Designing a nanobody against tail completion protein gp17

The target is tail completion protein gp17 from Bacillaceae: MKHIMTAIYQVIDNAHSYKTYQGRASQNGAFPYVVYKLFPVDPTESGRDDYTLEISCWDKGEGTSHGTVVEIAEQVRQSLLDFRLLDEHNLIVATRPSVGYVPDPDELIKRYDVTTTLLTYRR

The starting nanobody, numbered sequentially like the target, is: QVQLVESGGGLVQAGDSLRLACAASGITLYFYVTGWFRQAPGKEREYIARIGYMDRNIYYADSVKGRYTISRDNAKNTAYLQMNSLKPEDTANYYCAAGKFNLSGSSEEDYKYWGQGTQVTVSS

Predicted starting complex, target first:
């Protein structure tokens, strides 16, 4: 669904001030950045297609401060709260997003994930 | 390629109404803060109104509050500024702009994309 892909990039990229990547960051990408992945969920009911949206917010730095990466994750979470998009053929809504810290073996890496499900209803 | 194009300006008399439009391409306005600014000759550009992400958080500057209404038609990817009870001091070049979700939207620095402007002239 090309409309959902275009919309989701804009929603995520517009929520924060850093770089947004689909799938994976570039090898030379500067921290902080955001990566998102969209996965189709196997259909369970006719008339609705579900997609898992996984968003990873990344920063790197010394110390105990997670202020920047937490701020990015909160901005992204807010952009998905009560998200609703009516396009020509579909209504797309997001479930309430969850946010979680993801530990990394590299102590300098700060990562928070924002996860939601996009429910696409045919019109 | 992002483009914002204003239209609907013109010459009107005091007390008249005008509706400005801002048509966007290259971005979906629904996901952006959309603002209107104006600039009279020889003056600084003035913030006058904004409508936020998913049509939330509508705000007006005191100078236009109660007379102007901002809106969007998301099917047409177009923002509007309805201007009522126009006064000669409303004479200016009017600009629409689009900015990111979490910026306040009350200053020029918050907006990344700008239109070229449409002239409104109000005669007494």
């Amino acid at each position: 669904m090309k409309h959902i892909m275009t919309a989701i990039y804009q929603v995520i990229d517009n929520a924060h001030s850093y770089k947004t990547y689909q799938g994976r960051a570039s090898q030379n990408g500067a921290f902080p950045y955001v990566v998102y992945k969209l996965f189709p969920v196997d259909p369970t009911e006719s008339g609705r297609d579900d997609y898992t949206l996984e968003i990873s917010c990344w920063d790197k730095g010394e110390g105990t401060s997670h202020g920047t990466v937490v701020e990015i994750a909160e901005q992204v979470r807010q952009s998905l709260l009560d998200f609703r998009l009516l396009d020509e053929h579909n209504l797309i809504v997001a479930t309430r997003p969850s946010v979680g810290y993801v530990p990394d073996p590299d102590e300098l890496i700060k990562r928070y994930d924002v996860t939601t499900t996009l429910l696409t209803y045919r019109r | 390629q992002v483009q914002l194009v204003e239209s609907g300006g013109g010459l009107v008399q005091a007390g008249d109404s005008l509706r400005l439009a801002c048509a966007a391409s290259g971005i979906t306005l629904y996901f952006y803060v959309t603002g209107w600014f104006r600039q009279a000759p020889g003056k600084e550009r003035e913030y006058i109104a904004r409508i936020g992400y998913m049509d939330r958080n509508i705000y007006y500057a005191d100078s236009v509050k109660g007379r102007y209404t901002i809106s969007r038609d998301n099917a047409k990817n177009t923002a509007y500024l309805q201007m009522n009870s126009l006064k000669p001091e409303d004479t200016a070049n009017y600009y629409c702009a689009a900015g990111k979700f979490n910026l306040s939207g009350s200053s020029e620095e918050d907006y990344k994309y700008w239109g070229q402007g449409t002239q409104v002239t109000v005669s007494s």

All structures and binding outcomes described here are a model's predictions, not measurements.

What happens when the starting nanobody, our first baseline, receives F31P and F101I? The pair is predicted to be strongly deleterious. In the baseline, F31 in CDR1 lies against the target's A7, Q10, V11, F83 and L85, while F101 in CDR3 touches N14, A15, Q78 and S79. Both form hydrogen bonds to the target's N14 through their backbones. The mutant cannot be placed reliably, perhaps because it loses both rings and proline constrains the loop.

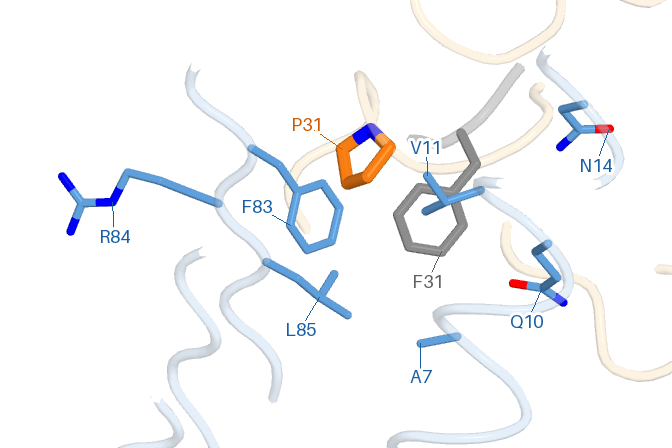
F31P beside target A7, Q10, V11, N14, F83 and L85, with the old side chain gray, the new one orange and target residues blue. The close-ups each come from a single predicted structure, whose polar contacts are dashed; some don't hold up in repeat predictions, and the text doesn't count them.

What about F31W and F101Y at the same positions? This mutant is also much less likely to bind, by the model, and has no dependable bound structure. Tryptophan adds bulk against the target's nonpolar patch and tyrosine adds a hydroxyl, so aromatic character alone seems insufficient.

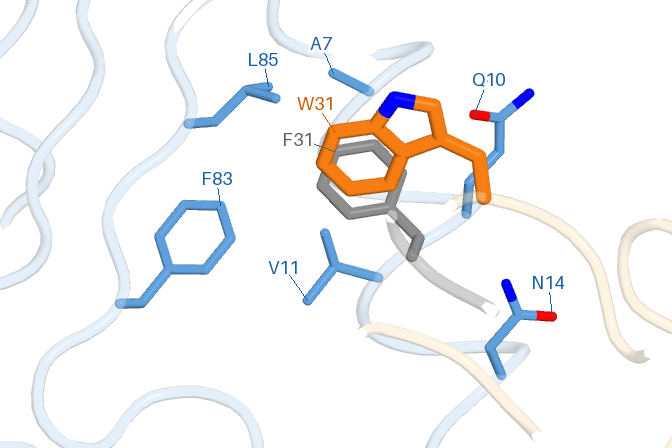
F31W with target A7, V11, F83 and L85.

How do Y30E and F31A fare in CDR1? They are expected to reduce affinity sharply. The nanobody's Y30 normally hydrogen bonds to the backbone of target R84 and rests on L85. No convincing complex emerges, plausibly because a charged glutamate and a tiny alanine cover this greasy surface poorly.

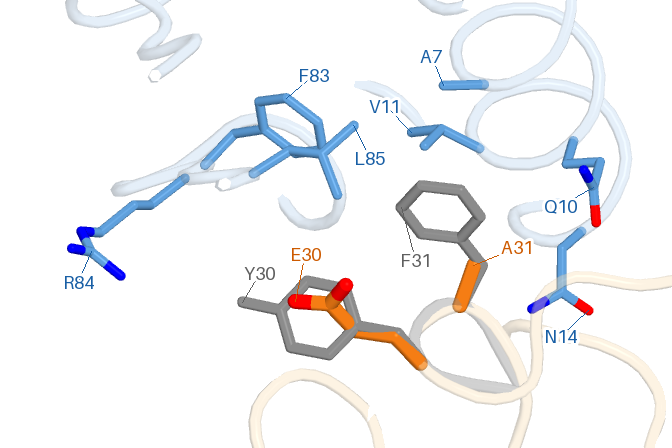
Y30E and F31A laid onto the baseline's pose, near target A7, V11, F83, R84 and L85.

What do Y53W, G99S and F101Q do together? The model predicts badly impaired binding. In the baseline, Y53 in CDR2 leans on target S79 and hydrogen bonds to its backbone, while G99 in CDR3 only grazes target N14. The mutations remove the tyrosine hydroxyl, the glycine's flexibility and the ring at 101, but the resulting pose is too uncertain to show which matters.

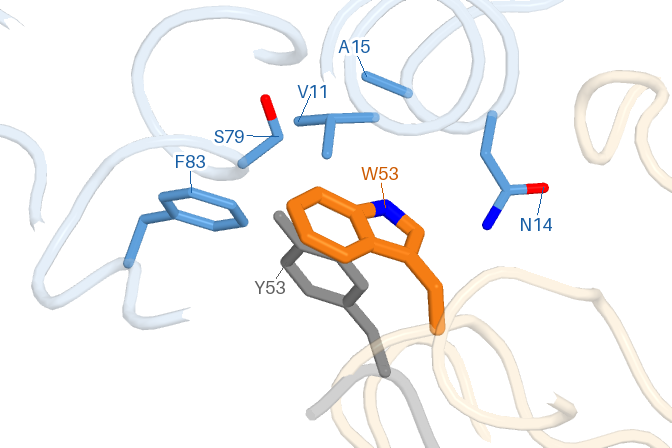
Y53W with target V11, N14, A15, S79 and F83.

And Y53R with R56K, both in CDR2? The combination is predicted to be highly deleterious. The nanobody's R56 donates a hydrogen bond to the backbone of target L81, which a shorter lysine may not reach, and arginine at 53 puts a flexible charge where a ring met target S79. These are guesses, since the mutant finds no clear binding position.

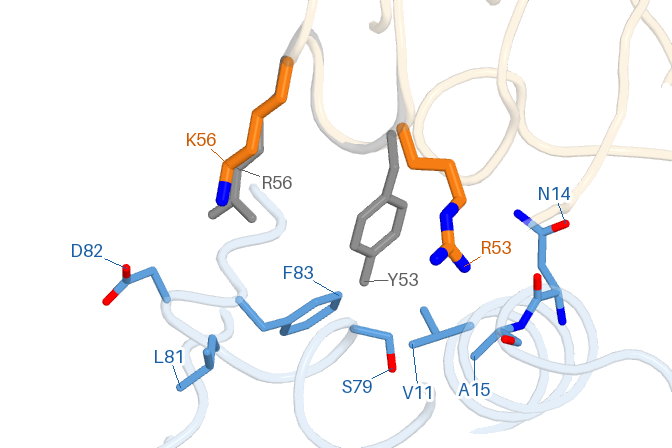
Y53R and R56K laid onto the baseline's pose, near target S79, L81, D82 and F83.

What is the effect of I27V, Y32I and G99E? Expected affinity falls steeply, and the model cannot settle on a complex. In the baseline, the nanobody's I27 brushes target Q10 and its Y32 sits against target N14. Losing that flat ring could hurt, as could fitting a glutamate into the glycine's place beside N14.

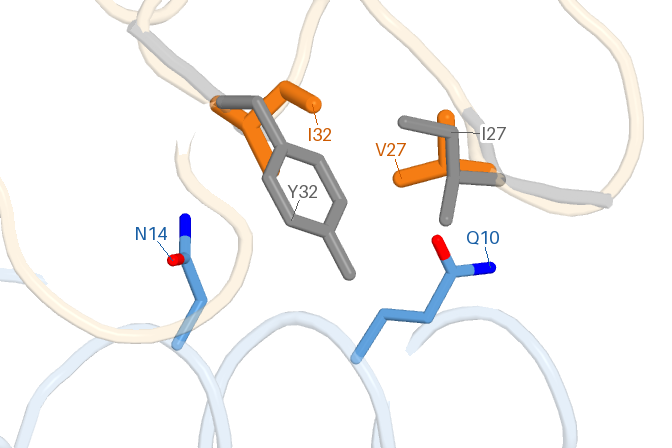
I27V and Y32I laid onto the baseline's pose, beside target Q10 and N14.

How does the nanobody respond to T28I, R56S and N102L? It becomes far less likely to bind, by the model. All three original residues make hydrogen bonds to the target: T28 in CDR1 to Q10, R56 to the L81 backbone, and N102 in CDR3 to the A15 backbone. Isoleucine and leucine side chains cannot make such bonds, and serine is short. With no trustworthy structure, no single mutation can be blamed.

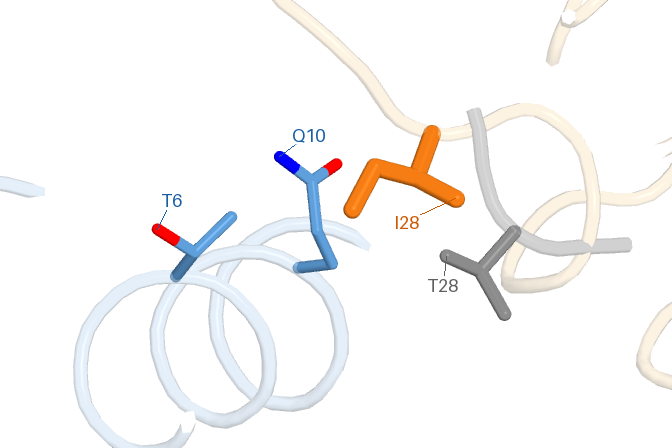
T28I with target T6 and Q10.

What about the CDR3 pair F101Y and N102T? It is predicted to impair binding, though the complex still forms in the model. Y101 keeps touching target A15 and S79 and adds hydrogen bonds to the backbones of Q75 and S79, but gives up its contacts with N14. T102 loses the bond to target A15 and only skims A15 and Q75. The new bonds apparently do not make up for the lost hold on N14 and A15.

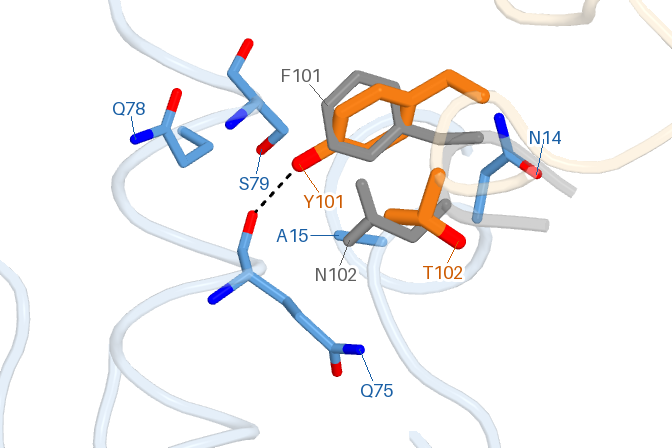
F101Y and N102T with target N14, A15, Q75, Q78 and S79.

What comes of F31M with G99H? The prediction is strongly deleterious, with no reliable docking. Methionine is nonpolar and could in principle cover target A7 and V11 as F31 does. Its flexibility may be a cost, or histidine may crowd the spot where the nanobody's G99 passes target N14.

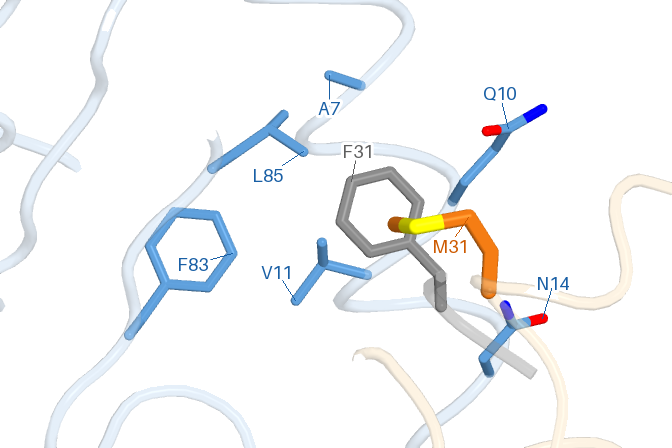
F31M with target A7, Q10, V11, N14, F83 and L85.

How do M54S and F101Q compare with the baseline? They are expected to reduce affinity greatly. The nanobody's M54 in CDR2 rests on target F83, a nonpolar pairing that serine is unlikely to reproduce, and glutamine replaces the ring beside target A15 and S79. Losing both greasy side chains may be why the model cannot place this mutant.

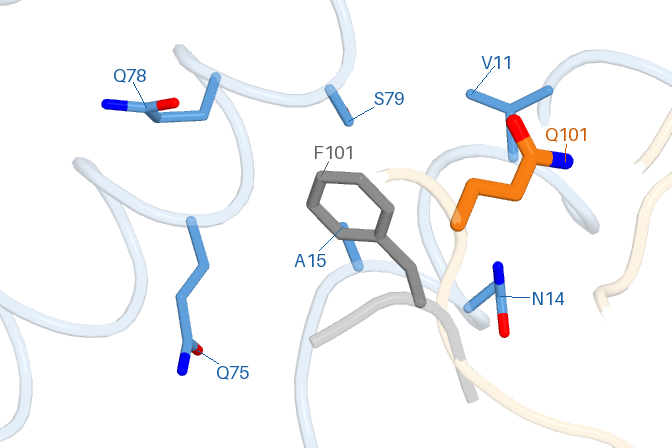
F101Q with target V11, N14, A15, Q75, Q78 and S79.

What if T28I is paired with N102H? This is predicted to improve binding greatly, and the mutant becomes the baseline. I28 gives up threonine's side-chain hydrogen bond to target Q10, but keeps the backbone one and lies against A7 and Q10. H102 trades the bond to target A15 for a backbone-to-backbone bond with N14 and a bond to the H16 backbone, while its ring lies along A15, H16 and S17.

The nanobody's Y53 and F101 also reach target V11, though F101 leaves Q78. Broader coverage of the target's helix and following loop probably explains the gain, which belongs to the pair. T28I's earlier poor showing may therefore have come from its companions.

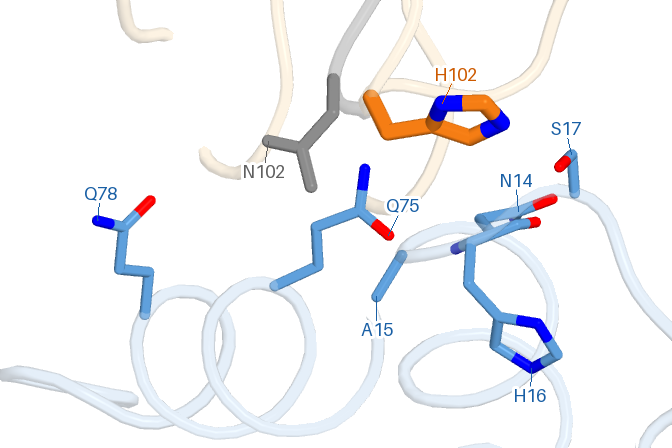
N102H with target N14, A15, H16 and S17.

From this baseline, what do I28V, F31L and Y32F bring? They are predicted to be beneficial, and all are carried forward. V28 stays on target Q10 but leaves A7. L31 retains target A7, V11, F83 and the hydrogen bond to N14, while letting go of Q10 and L85. F32 now lies against Q10 as well as N14.

Elsewhere, the nanobody's K100 gains a salt bridge with target D13, and R56 registers its bond to the L81 backbone. Slimmer side chains may let the loops settle more closely, though the contributions cannot be separated.

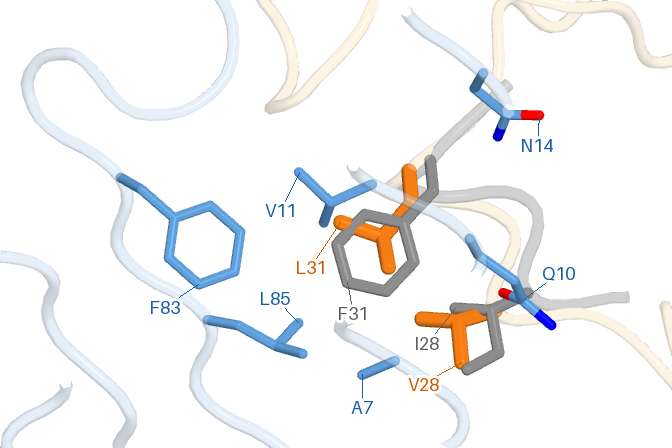
I28V and F31L with target A7, Q10, V11, N14, F83 and L85.

What about V28L, L31H and F101N? By the model, binding is far less likely, and no credible complex appears. Leucine changes the shape beside target Q10. Histidine and asparagine bring polar groups to positions that covered target A7, V11, A15 and F83, where burying them is probably costly.

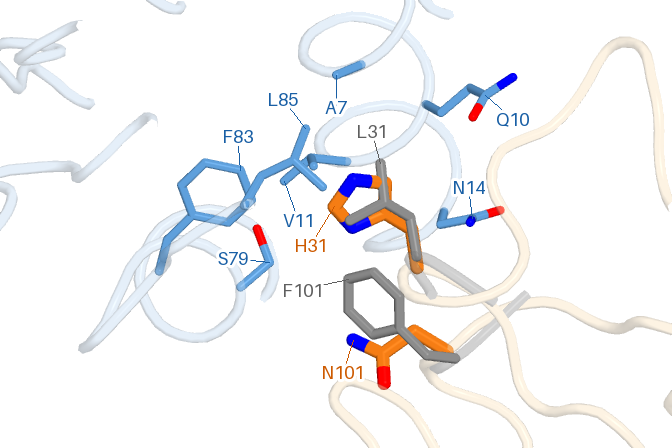
L31H and F101N with target A7, V11, N14, S79 and F83.

How does a mutant with V28I, Y30M and M54Y fare? It is expected to reduce affinity. I28 reaches target H3, A7 and L85, Y54 adds contact and a hydrogen bond with target R84 while staying on F83, and the nanobody's G26 bonds to Q10. However, M30 loses tyrosine's bond to R84 and hardly meets L85, L31 comes away from V11 and F83, and R56 loses its bond to L81. Gains at the rim seem not to repay losses at the center.

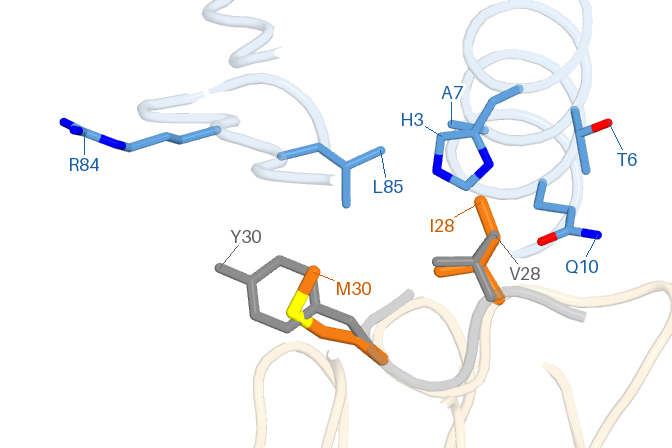
V28I and Y30M with target H3, A7, Q10, R84 and L85.

And V28I together with S106R? The pair is predicted to enhance affinity and becomes the baseline. I28 keeps the backbone hydrogen bond to target Q10 and rests on A7, where valine rested on Q10. Position 106 in CDR3 has no lasting target contact as either serine or arginine. The contact with A7 may help, but an indirect effect of R106 cannot be excluded.

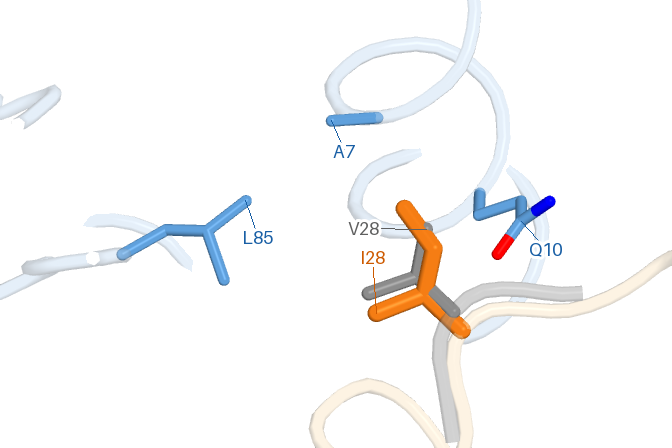
V28I with target A7, Q10 and L85.

What happens with F32E and F101T? They are predicted to impair binding severely, leaving the bound arrangement uncertain. The nanobody's F32 covers target Q10 and N14, and its F101 covers V11, N14, A15 and S79. A charged glutamate and a small threonine probably cannot replace these rings flanking N14.

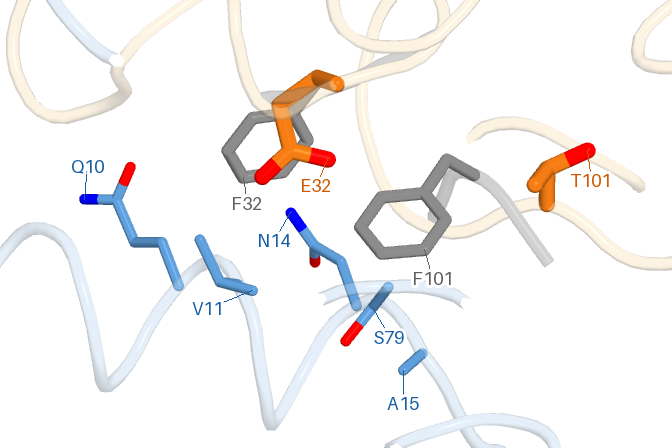
F32E and F101T laid onto the baseline's pose, near target Q10, V11, N14, A15 and S79.

The best design overall carries T28I, F31L, Y32F, N102H and S106R. It has a confidently modelled interface and is predicted to bind far better than the starting nanobody.

Its sequence is: QVQLVESGGGLVQAGDSLRLACAASGIILYLFVTGWFRQAPGKEREYIARIGYMDRNIYYADSVKGRYTISRDNAKNTAYLQMNSLKPEDTANYYCAAGKFHLSGRSEEDYKYWGQGTQVTVSS

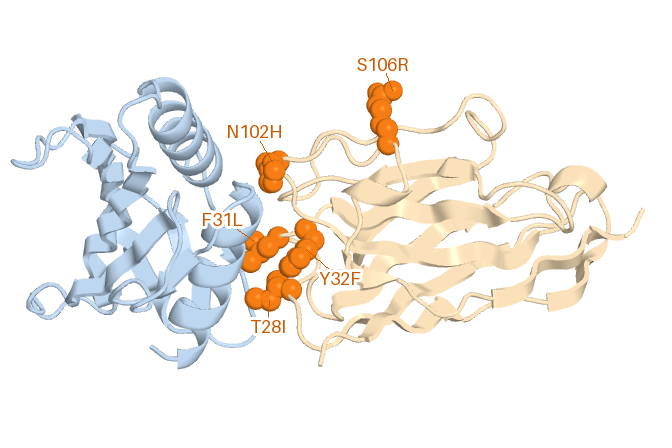
The final complex, with the target pale blue, the nanobody pale orange and side chains that differ from the start as orange spheres.

The predictions favor a nanobody that covers the target's A7, Q10, V11 and A15 with nonpolar side chains and hydrogen bonds to N14 through its backbone at 31, 101 and 102. In CDR1, that means isoleucine at 28, leucine at 31 and a ring at 32, with Y30 holding target R84 and L85. In CDR2, Y53 meets target V11, S79 and F83, and M54 also covers F83. In CDR3, the favored set is a positive K100 for target D13, phenylalanine at 101, and histidine at 102, whose ring can both lie along the target's A15 to S17 stretch and hydrogen bond to it.

The predictions argue against replacing F101 or G99, putting tiny, rigid, oversized or polar residues at 31, and swapping the rings at 30, 32 and 53 for charges. Every mutant combines several mutations, so these preferences are inferred from combinations and are less certain for any one position.